# Antibody changes against a STAS/SEC14 domain-containing protein

The target is a STAS/SEC14 domain-containing protein from Labilibaculum, possibly one domain of it: MNVELIGRIDFKEMSAYCEKISKDNNLPGSLRILEDATLAVFDFDIDKVDQINQIMVSRIAGNRIIIHALLRTEPISTAYGMISEMANTDPRYNAKVFSTWQIAMDWLQSR

Starting antibody Fv (heavy chain H:, light chain L:, each numbered sequentially): VH: EVQLVESGGGLVQPGGSLRLSCAASGYTSKYPITHWVRQAPGKGLEWVGYNFPYFGETNYNEKFKGRFTISSDKSKNTAYLQMNSLRAEDTAVYYCSRQRRPPHLDYWGQGTLVTVSS VL: DIQMTQSPSSLSASVGDRVTITCRASQAISILLAWYQQKPGKAPKLLIYSADMLQTGVPSRFSGSGSGTDFTLTISSLQPEDFATYYCQESRNLPWTFGQGTKVEIK

A model of the two together, with the target as the first chain:
């Protein structure tokens, strides 16, 4: 599954996206996501990233496994992704931040 | 809300050293990101660098790398700018600023003046 | 490094005038652009973030527009407290860079 985030992404939009990939019954139980946010700006306080992470993991449908590659090039948006990578302890959700498409794709395919 | 107070400015001779402090109050962030910005008298703003202690990450404007060190002490909610090998052109008001989200610097201290003169 | 060029470097205007300041980036920065106001002896104050978003507490006479390389700050009806220097700033690439400033003076 390839996702492209472009422009300003506020807290409501990010929350809706996280709910969709966590609990949408039309998505597969083994979900691999390449999220390209290299052209996005996360327009919410960095302190709210923990709330986004809680939305993601608290609402994972059944035994869904999510492998989430986060493509970032801007330093602060990279930090948003790295907080998600390091703070999450739920084994159903696995996130990692990358700066290049090919490395992100290789990682997704190895999972 | 968040208040930032710089301190440690003053007169120093060329080649000398000085440490600036930026004490934050009113709100404690789990992920503080502190920037330093300077302004020479009558000149524009110049970005010095930032520190992101959660990841142990510090980034500098290449112009200052090797002479300036940015650090922090989370237990004191305080950031530091250590300036070494000071030159006359380092004379400026030094501001600290806290970032909460891209692409902007939300909170600014009042600034502290550093004068490098014989 | 990204170069940020403001126009004009200074301007004189009367209370009630519409003021427009432009900022050009040497390469595309998406919407990673902020506008600051600075009065003599004071720290900069954030006015506009993400190119067109008004910071909380900033009067609605301030507005921003643009994406990519060309950005504009507009003051729809200049007030006595708006005489200041204005800076744009990009956060796309390190080092973060500011425009040289635009001084708005009373006519």
């Amino acid at each position: 599954m390839n996702v492209e985030l472009i422009g300003r992404i506020d807290f409501k939009e990010m929350s809706a996206y996280c709910e969709k990939i966590s609990k949408d019954n039309n998505l597969p139980g083994s979900l691999r996501i390449l999220e390209d946010a290299t052209l996005a700006v996360f327009d919410f306080d960095i302190d709210k990233v923990d709330q986004i992470n809680q939305i993601m993991v608290s609402r994972i449908a059944g035994n869904r496994i999510i492998i989430h590659a986060l493509l970032r090039t801007e330093p602060i948006s990279t930090a948003y992704g790295m907080i998600s990578e390091m703070a999450n302890t739920d084994p159903r959700y696995n996130a990692k931040v990358f700066s290049t498409w090919q490395i992100a794709m290789d990682w997704l395919q190895s999972r | 809300e968040v208040q930032l107070v710089e301190s440690g400015g003053g007169l120093v001779q060329p080649g000398g050293s000085l440490r600036l402090s930026c004490a934050a109050s009113g709100y404690t962030s789990k992920y503080p990101i502190t920037h330093w910005v300077r302004q020479a008298p009558g000149k524009g703003l110049e970005w010095v660098g930032y520190n992101f202690p959660y990841f142990g990450e510090t980034n500098y404007n290449e112009k200052f790398k090797g002479r300036f060190t940015i650090s922090s002490d989370k237990s004191k909610n305080t950031a530091y700018l250590q300036m070494n090998s000071l030159r006359a052109e380092d004379t400026a008001v030094y501001y600290c600023s806290r970032q909460r989200r891209p692409p902007h610097l939300d909170y600014w201290g009042q600034g502290t003046l550093v004068t490098v003169s014989s | 490094d990204i170069q940020m060029t403001q126009s004009p470097s200074s301007l004189s205007a009367s209370v009630g005038d519409r003021v427009t300041i432009t900022c050009r980036a040497s390469q595309a920065i998406s919407i990673l652009l902020a506008w600051y106001q600075q009065k003599p002896g004071k720290a900069p104050k954030l006015l506009i973030y993400s190119a067109d978003m008004l910071q909380t507490g900033v009067p609605s006479r301030f507005s921003g527009s643009g994406s990519g390389t060309d950005f504009t700050l507009t003051i729809s009806s200049l007030q006595p407290e708006d005489f200041a220097t204005y800076y744009c700033q990009e956060s796309r690439n390190l080092p973060w860079t500011f425009g040289q400033g635009t001084k708005v003076e009373i006519k």

All structures and binding effects here are a prediction model's presumably reasonable guesses, not measurements.

## Variant 1

L:S50, in CDR-L2, makes a backbone hydrogen bond with target R8. Is binding lost with S to K at position L:50?

Prediction: Yes, binding declines, and the parent sequence stays. The model finds no reliable pose, perhaps because lysine brings a positive charge close to the target's arginine.

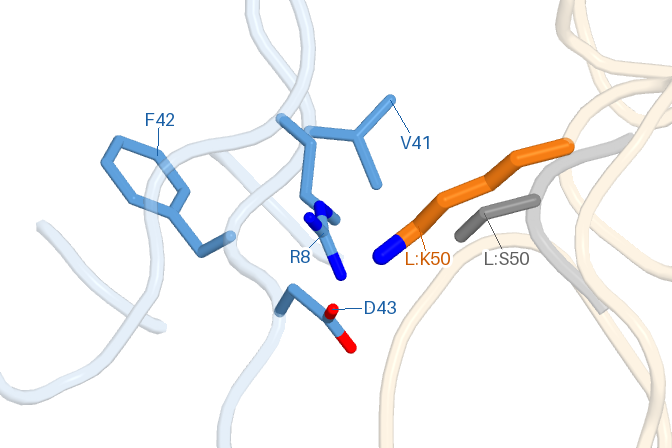
S to K at position L:50, with the old side chain gray, the new one orange, and target R8, V41, F42 and D43 blue. Each close-up shows one of several predicted models, with close polar atoms joined by dashes; the text counts only contacts that most of the models share.

## Variant 2

H:G56, in CDR-H2, has no lasting contact with the target. Is G to D at position H:56 an upgrade?

Prediction: No, more of a sidegrade, and it is not kept. Aspartate also finds no steady partner, so its charge probably matters little here.

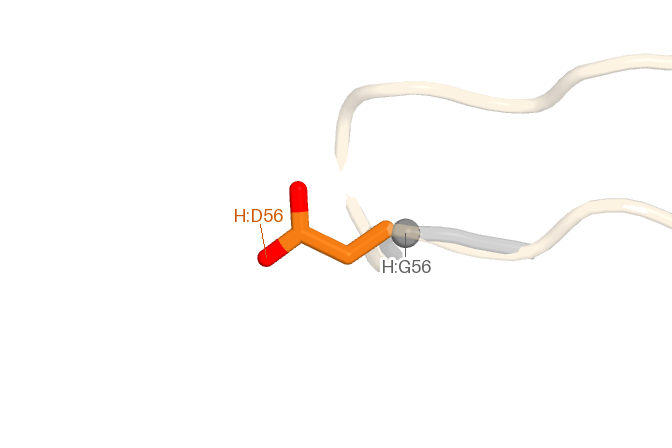
G to D at position H:56, with no target residue near enough to draw.

## Variant 3

H:Y31, in CDR-H1, lies against target I46, D50 and I83 and hydrogen-bonds to D50. What does Y to I at position H:31 do to binding?

Prediction: It weakens binding and is dropped. The antibody cannot be placed with confidence. Isoleucine is hydrophobic but lacks the ring and hydroxyl that seem to suit this partly greasy, partly acidic patch.

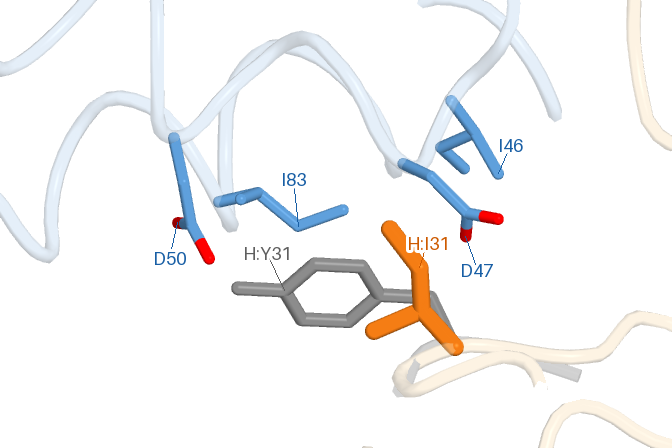
Y to I at position H:31, beside target I46, D47, D50 and I83.

## Variant 4

H:F55, in CDR-H2, covers the target's helical residues A79, M82, I83 and M86. Does F to G at position H:55 enhance affinity over the parent sequence?

Prediction: No, affinity is comparable, and phenylalanine stays. Glycine only grazes target M86, but H:I33, H:Y50 and H:F52 gain packing against target I46, P75 and I83, respectively. These contacts may compensate for the missing ring.

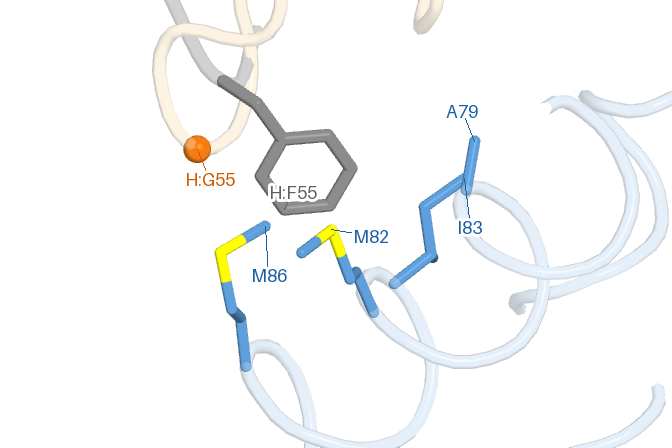
F to G at position H:55, beside target A79, M82, I83 and M86.

## Variant 5

H:Y50, in CDR-H2, just brushes target P75. Should Y to E at position H:50 be considered a gain-of-binding change?

Prediction: No, it loses binding heavily and is discarded. No dependable pose emerges. The faint original contact does not explain so large an effect, though the ring may support neighbouring loops.

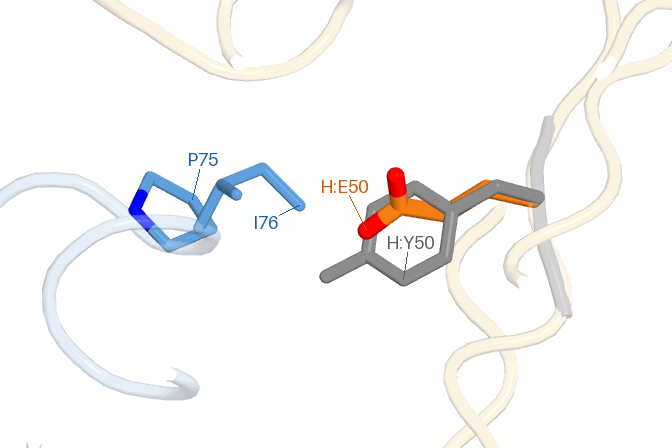
Y to E at position H:50, overlaid on the parent's pose near target P75 and I76.

## Variant 6

H:E57, in CDR-H2, has no steady target partner, while L:M53, in CDR-L2, rests against target R8. Is binding lost with E to M at position H:57 plus M to Q at position L:53?

Prediction: No, it is gained, and both changes enter the parent sequence. H:M57 meets target M82, and L:Q53 stays against R8. H:Y50, H:Y54 and L:S50 gain packing with target P75, M86 and R8, respectively, while H:F55 leaves target A79. Methionine plausibly suits the hydrophobic helix and glutamine the polar arginine, but neither can be credited alone.

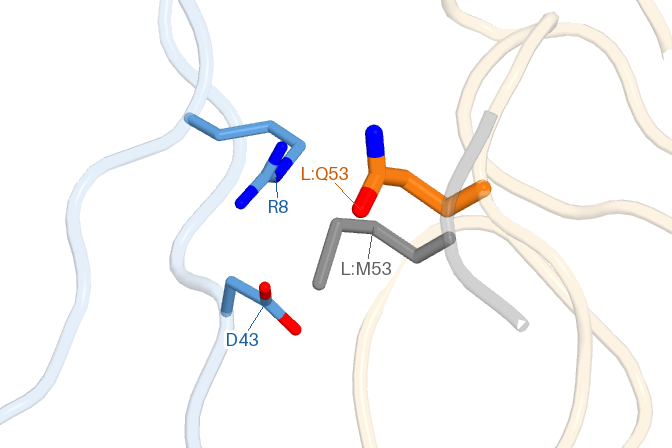
M to Q at position L:53, beside target R8 and D43.

## Variant 7

H:Y31 touches target I46, D47, D50 and I83, hydrogen-bonding to D50, and H:F55 touches target M82 and I83. Is Y to F at position H:31 with F to Y at position H:55 an upgrade?

Prediction: No, a severe downgrade, and neither is kept. The pose is uncertain. One change removes a hydrogen-bonding hydroxyl, the other adds a hydroxyl near hydrophobic residues, and either could be responsible.

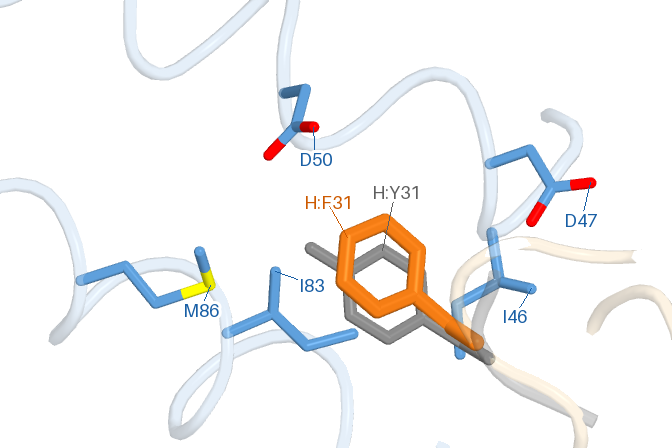
Y to F at position H:31, beside target I46, D47, D50, I83 and M86.

## Variant 8

In the current parent sequence, L:S50 sits against target R8. What does S to K at position L:50 do to binding here?

Prediction: It weakens binding greatly, so serine stays. The model settles on no clear pose, and repulsion from target R8 is again a plausible cause.

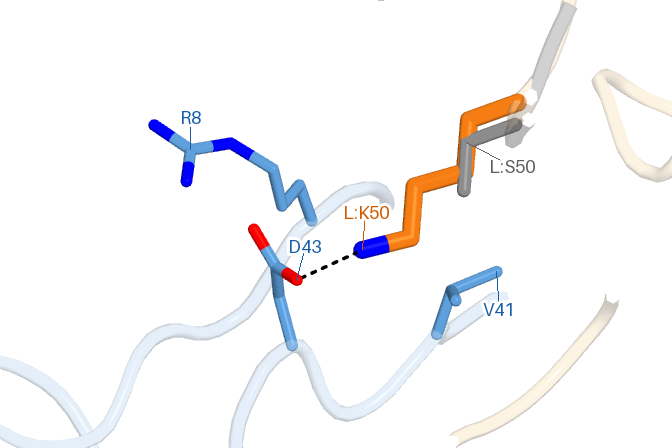
S to K at position L:50, beside target R8, V41 and D43.

## Variant 9

H:P103, in CDR-H3, only skims target V41. Does P to Q at position H:103 enhance affinity over the parent sequence?

Prediction: Yes, it is greatly enhanced, and the change is carried forward. H:Q103 lies against target E74. H:Y50 shifts from target P75 to I76, and H:M57 from target M82 to P75. H:F55 regains target A79, while H:Q99 loses target I76. A longer polar side chain probably suits the acidic E74, and removing proline may let the loop settle differently.

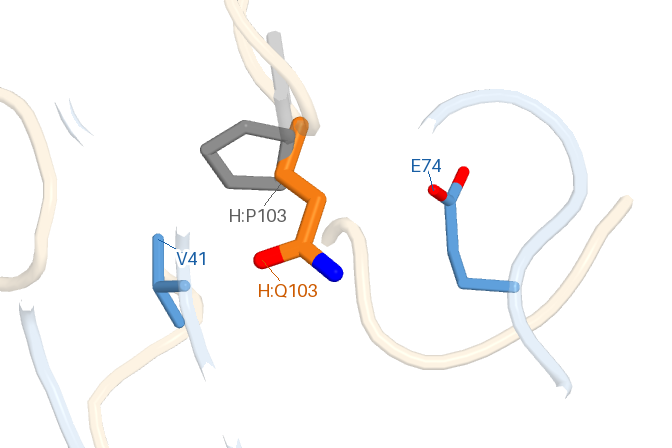
P to Q at position H:103, beside target V41 and E74.

## Variant 10

H:F55 covers target A79, M82, I83 and M86, while framework residue L:Y49 touches and hydrogen-bonds to target D43. Should F to A at position H:55 with Y to F at position L:49 be considered a gain-of-binding variant?

Prediction: No, it loses binding sharply and is rejected. H:A55 retains only target M82, and L:F49 touches target D43 without the hydrogen bond. H:I33, H:Y50 and H:F52 gain packing, while H:Y31, H:M57 and H:R101 lose some. Since glycine at H:55 is tolerated in an earlier parent, the missing hydroxyl is a suspect, but its effect is not isolated.

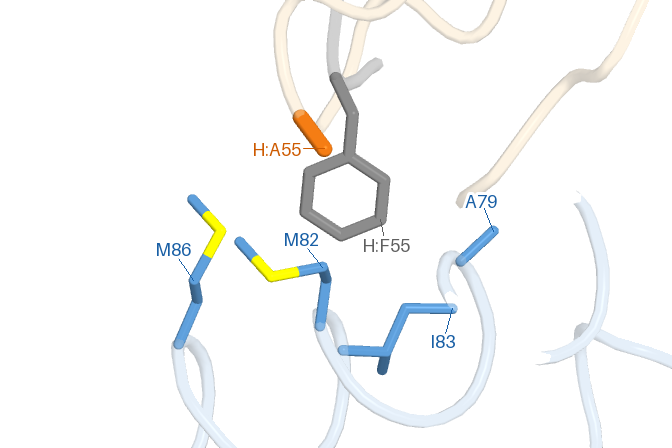
F to A at position H:55, beside target A79, M82, I83 and M86.

## Variant 11

H:R101, in CDR-H3, lies along target D43 and F44 and forms a salt bridge with D43. L:S50 grazes target V41. Is binding lost with R to W at position H:101 plus S to R at position L:50?

Prediction: Yes, binding declines steeply, and both are dropped. No trustworthy pose is found. Tryptophan cannot form the salt bridge, and two bulky replacements may crowd the target loop, though their effects cannot be separated.

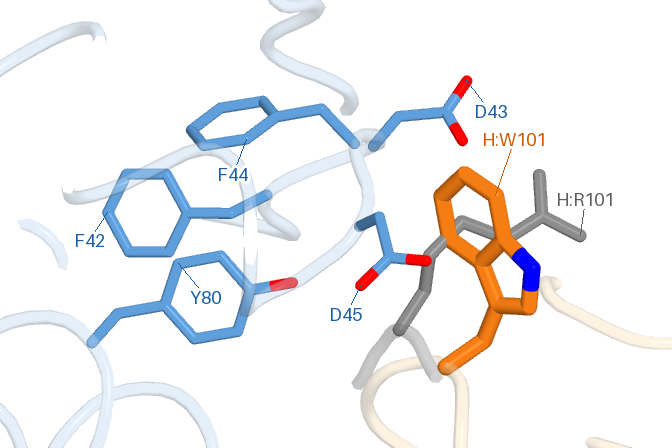
R to W at position H:101, beside target F42, D43, F44, D45 and Y80.

## Variant 12

L:S50 now has only its light contact with target V41. Is S to K at position L:50 an upgrade in this setting?

Prediction: No, more of a sidegrade, and the parent sequence stands. Lysine packs against target V41. With this position no longer engaging target R8, the charge may be easier to accommodate, so the same change can fare differently in different parents.

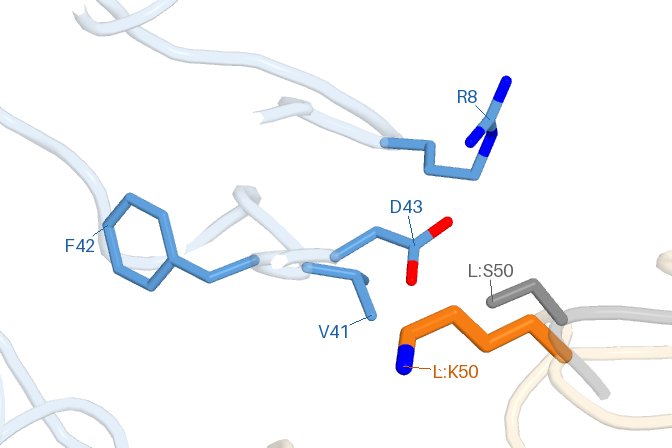
S to K at position L:50, beside target R8, V41, F42 and D43.

## Variant 13

H:Y54, in CDR-H2, rests on target M86, and L:Q53 on target R8. What does Y to I at position H:54 with Q to W at position L:53 do to binding?

Prediction: Nothing notable; binding holds steady, and neither is adopted. H:I54 scarcely reaches target M86, whereas L:W53 spreads across target R8, V41 and D43. H:R100 gains a salt bridge with target D47, and H:Y50 loses target I76. The gains and losses may cancel.

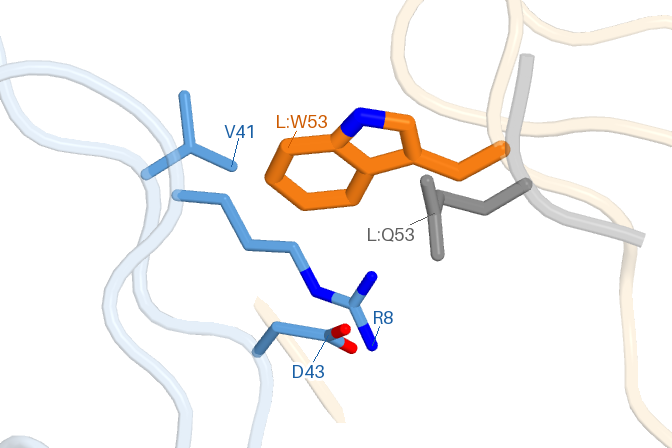
Q to W at position L:53, beside target R8, V41 and D43.

## Variant 14

H:S29, in CDR-H1, hydrogen-bonds to target D47. Does S to Y at position H:29 enhance affinity over the parent sequence?

Prediction: No, it is comparable, so serine remains. Tyrosine leans on target D47, and H:R100 adds a salt bridge to D47 and a backbone hydrogen bond with target Y80. Together these may simply offset the lost bond.

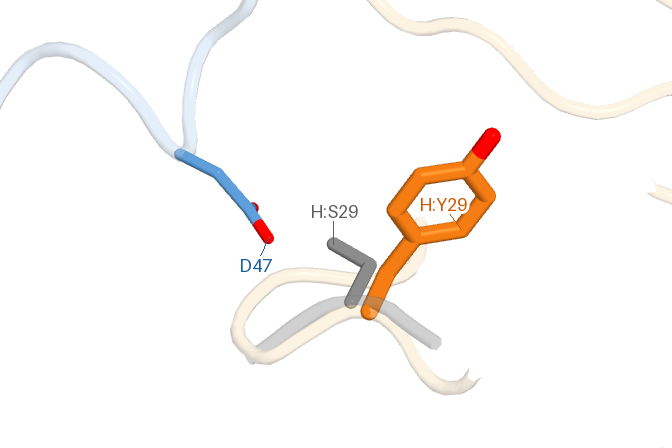
S to Y at position H:29, beside target D47.

## Variant 15

L:L94, in CDR-L3, makes glancing contact with target P75. Should L to G at position L:94 be considered a gain-of-binding change?

Prediction: No, the effect is neutral, and leucine stays. Glycine has no persistent target contact, which suggests that leucine contributes little.

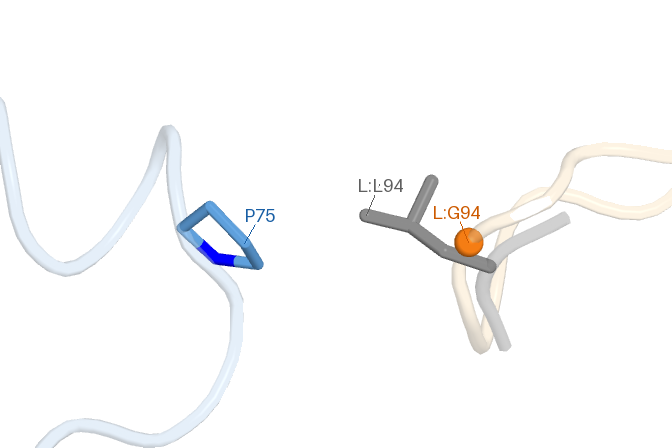
L to G at position L:94, beside target P75.

## Variant 16

L:L94 still only brushes target P75. Is binding lost with L to Y at position L:94?

Prediction: No, it is gained, and the change is kept. Tyrosine packs against target P75 and hydrogen-bonds to target E74. Its ring and hydroxyl probably supply reach and polarity that both leucine and glycine lack.

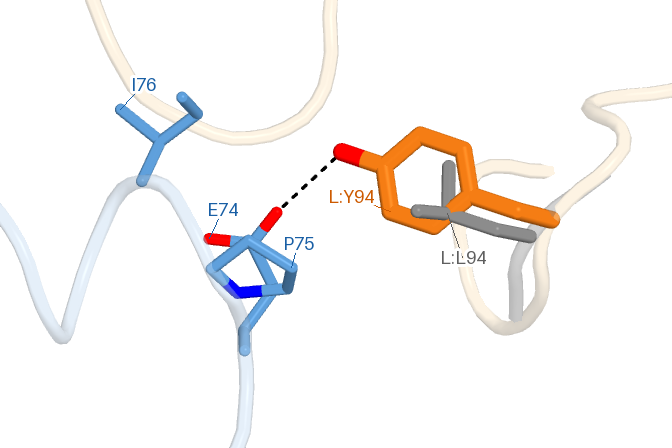
L to Y at position L:94, beside target E74, P75 and I76.

## What the predictions favor

The best design is variant 16, with far better predicted binding than the start. It carries E to M at position H:57, P to Q at position H:103, M to Q at position L:53 and L to Y at position L:94.

Final sequence: VH: EVQLVESGGGLVQPGGSLRLSCAASGYTSKYPITHWVRQAPGKGLEWVGYNFPYFGMTNYNEKFKGRFTISSDKSKNTAYLQMNSLRAEDTAVYYCSRQRRPQHLDYWGQGTLVTVSS VL: DIQMTQSPSSLSASVGDRVTITCRASQAISILLAWYQQKPGKAPKLLIYSADQLQTGVPSRFSGSGSGTDFTLTISSLQPEDFATYYCQESRNYPWTFGQGTKVEIK

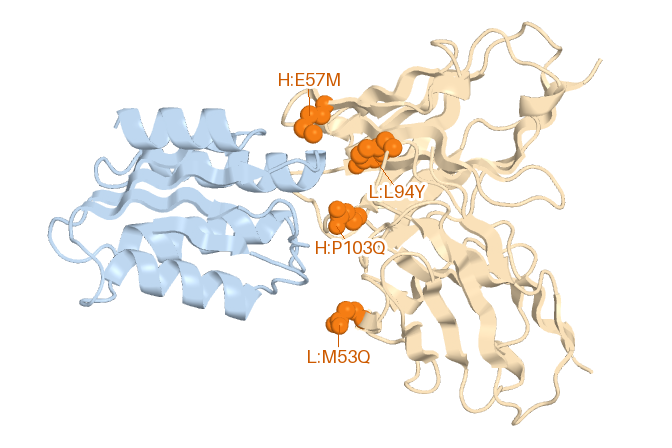
The final complex, with the target pale blue, the antibody pale orange and the changed side chains as orange spheres.

Along the target's acidic stretch, the predictions favor positive charges and hydrogen-bond donors. H:R101 and L:Y49 meet target D43, H:R100 meets D45 and D47, and H:K30 and H:Y31 meet D50. Target E74 appears to welcome long, neutral partners with polar tips, namely H:Q103 and L:Y94.

On the target's helical face from P75 to M86, they favor aromatic and hydrophobic side chains, including H:Y50, H:F52 and H:P102. H:M57 is favored as a pair with L:Q53, which hydrogen-bonds to target R8. H:F55 also covers the helix, although its ring is dispensable in the starting design.

The predictions argue against glutamate at H:50, replacing H:Y31, and a positive charge at L:50 while that position contacts target R8. Removing the polar bonds to target D43 also looks risky, though that evidence comes only from paired changes.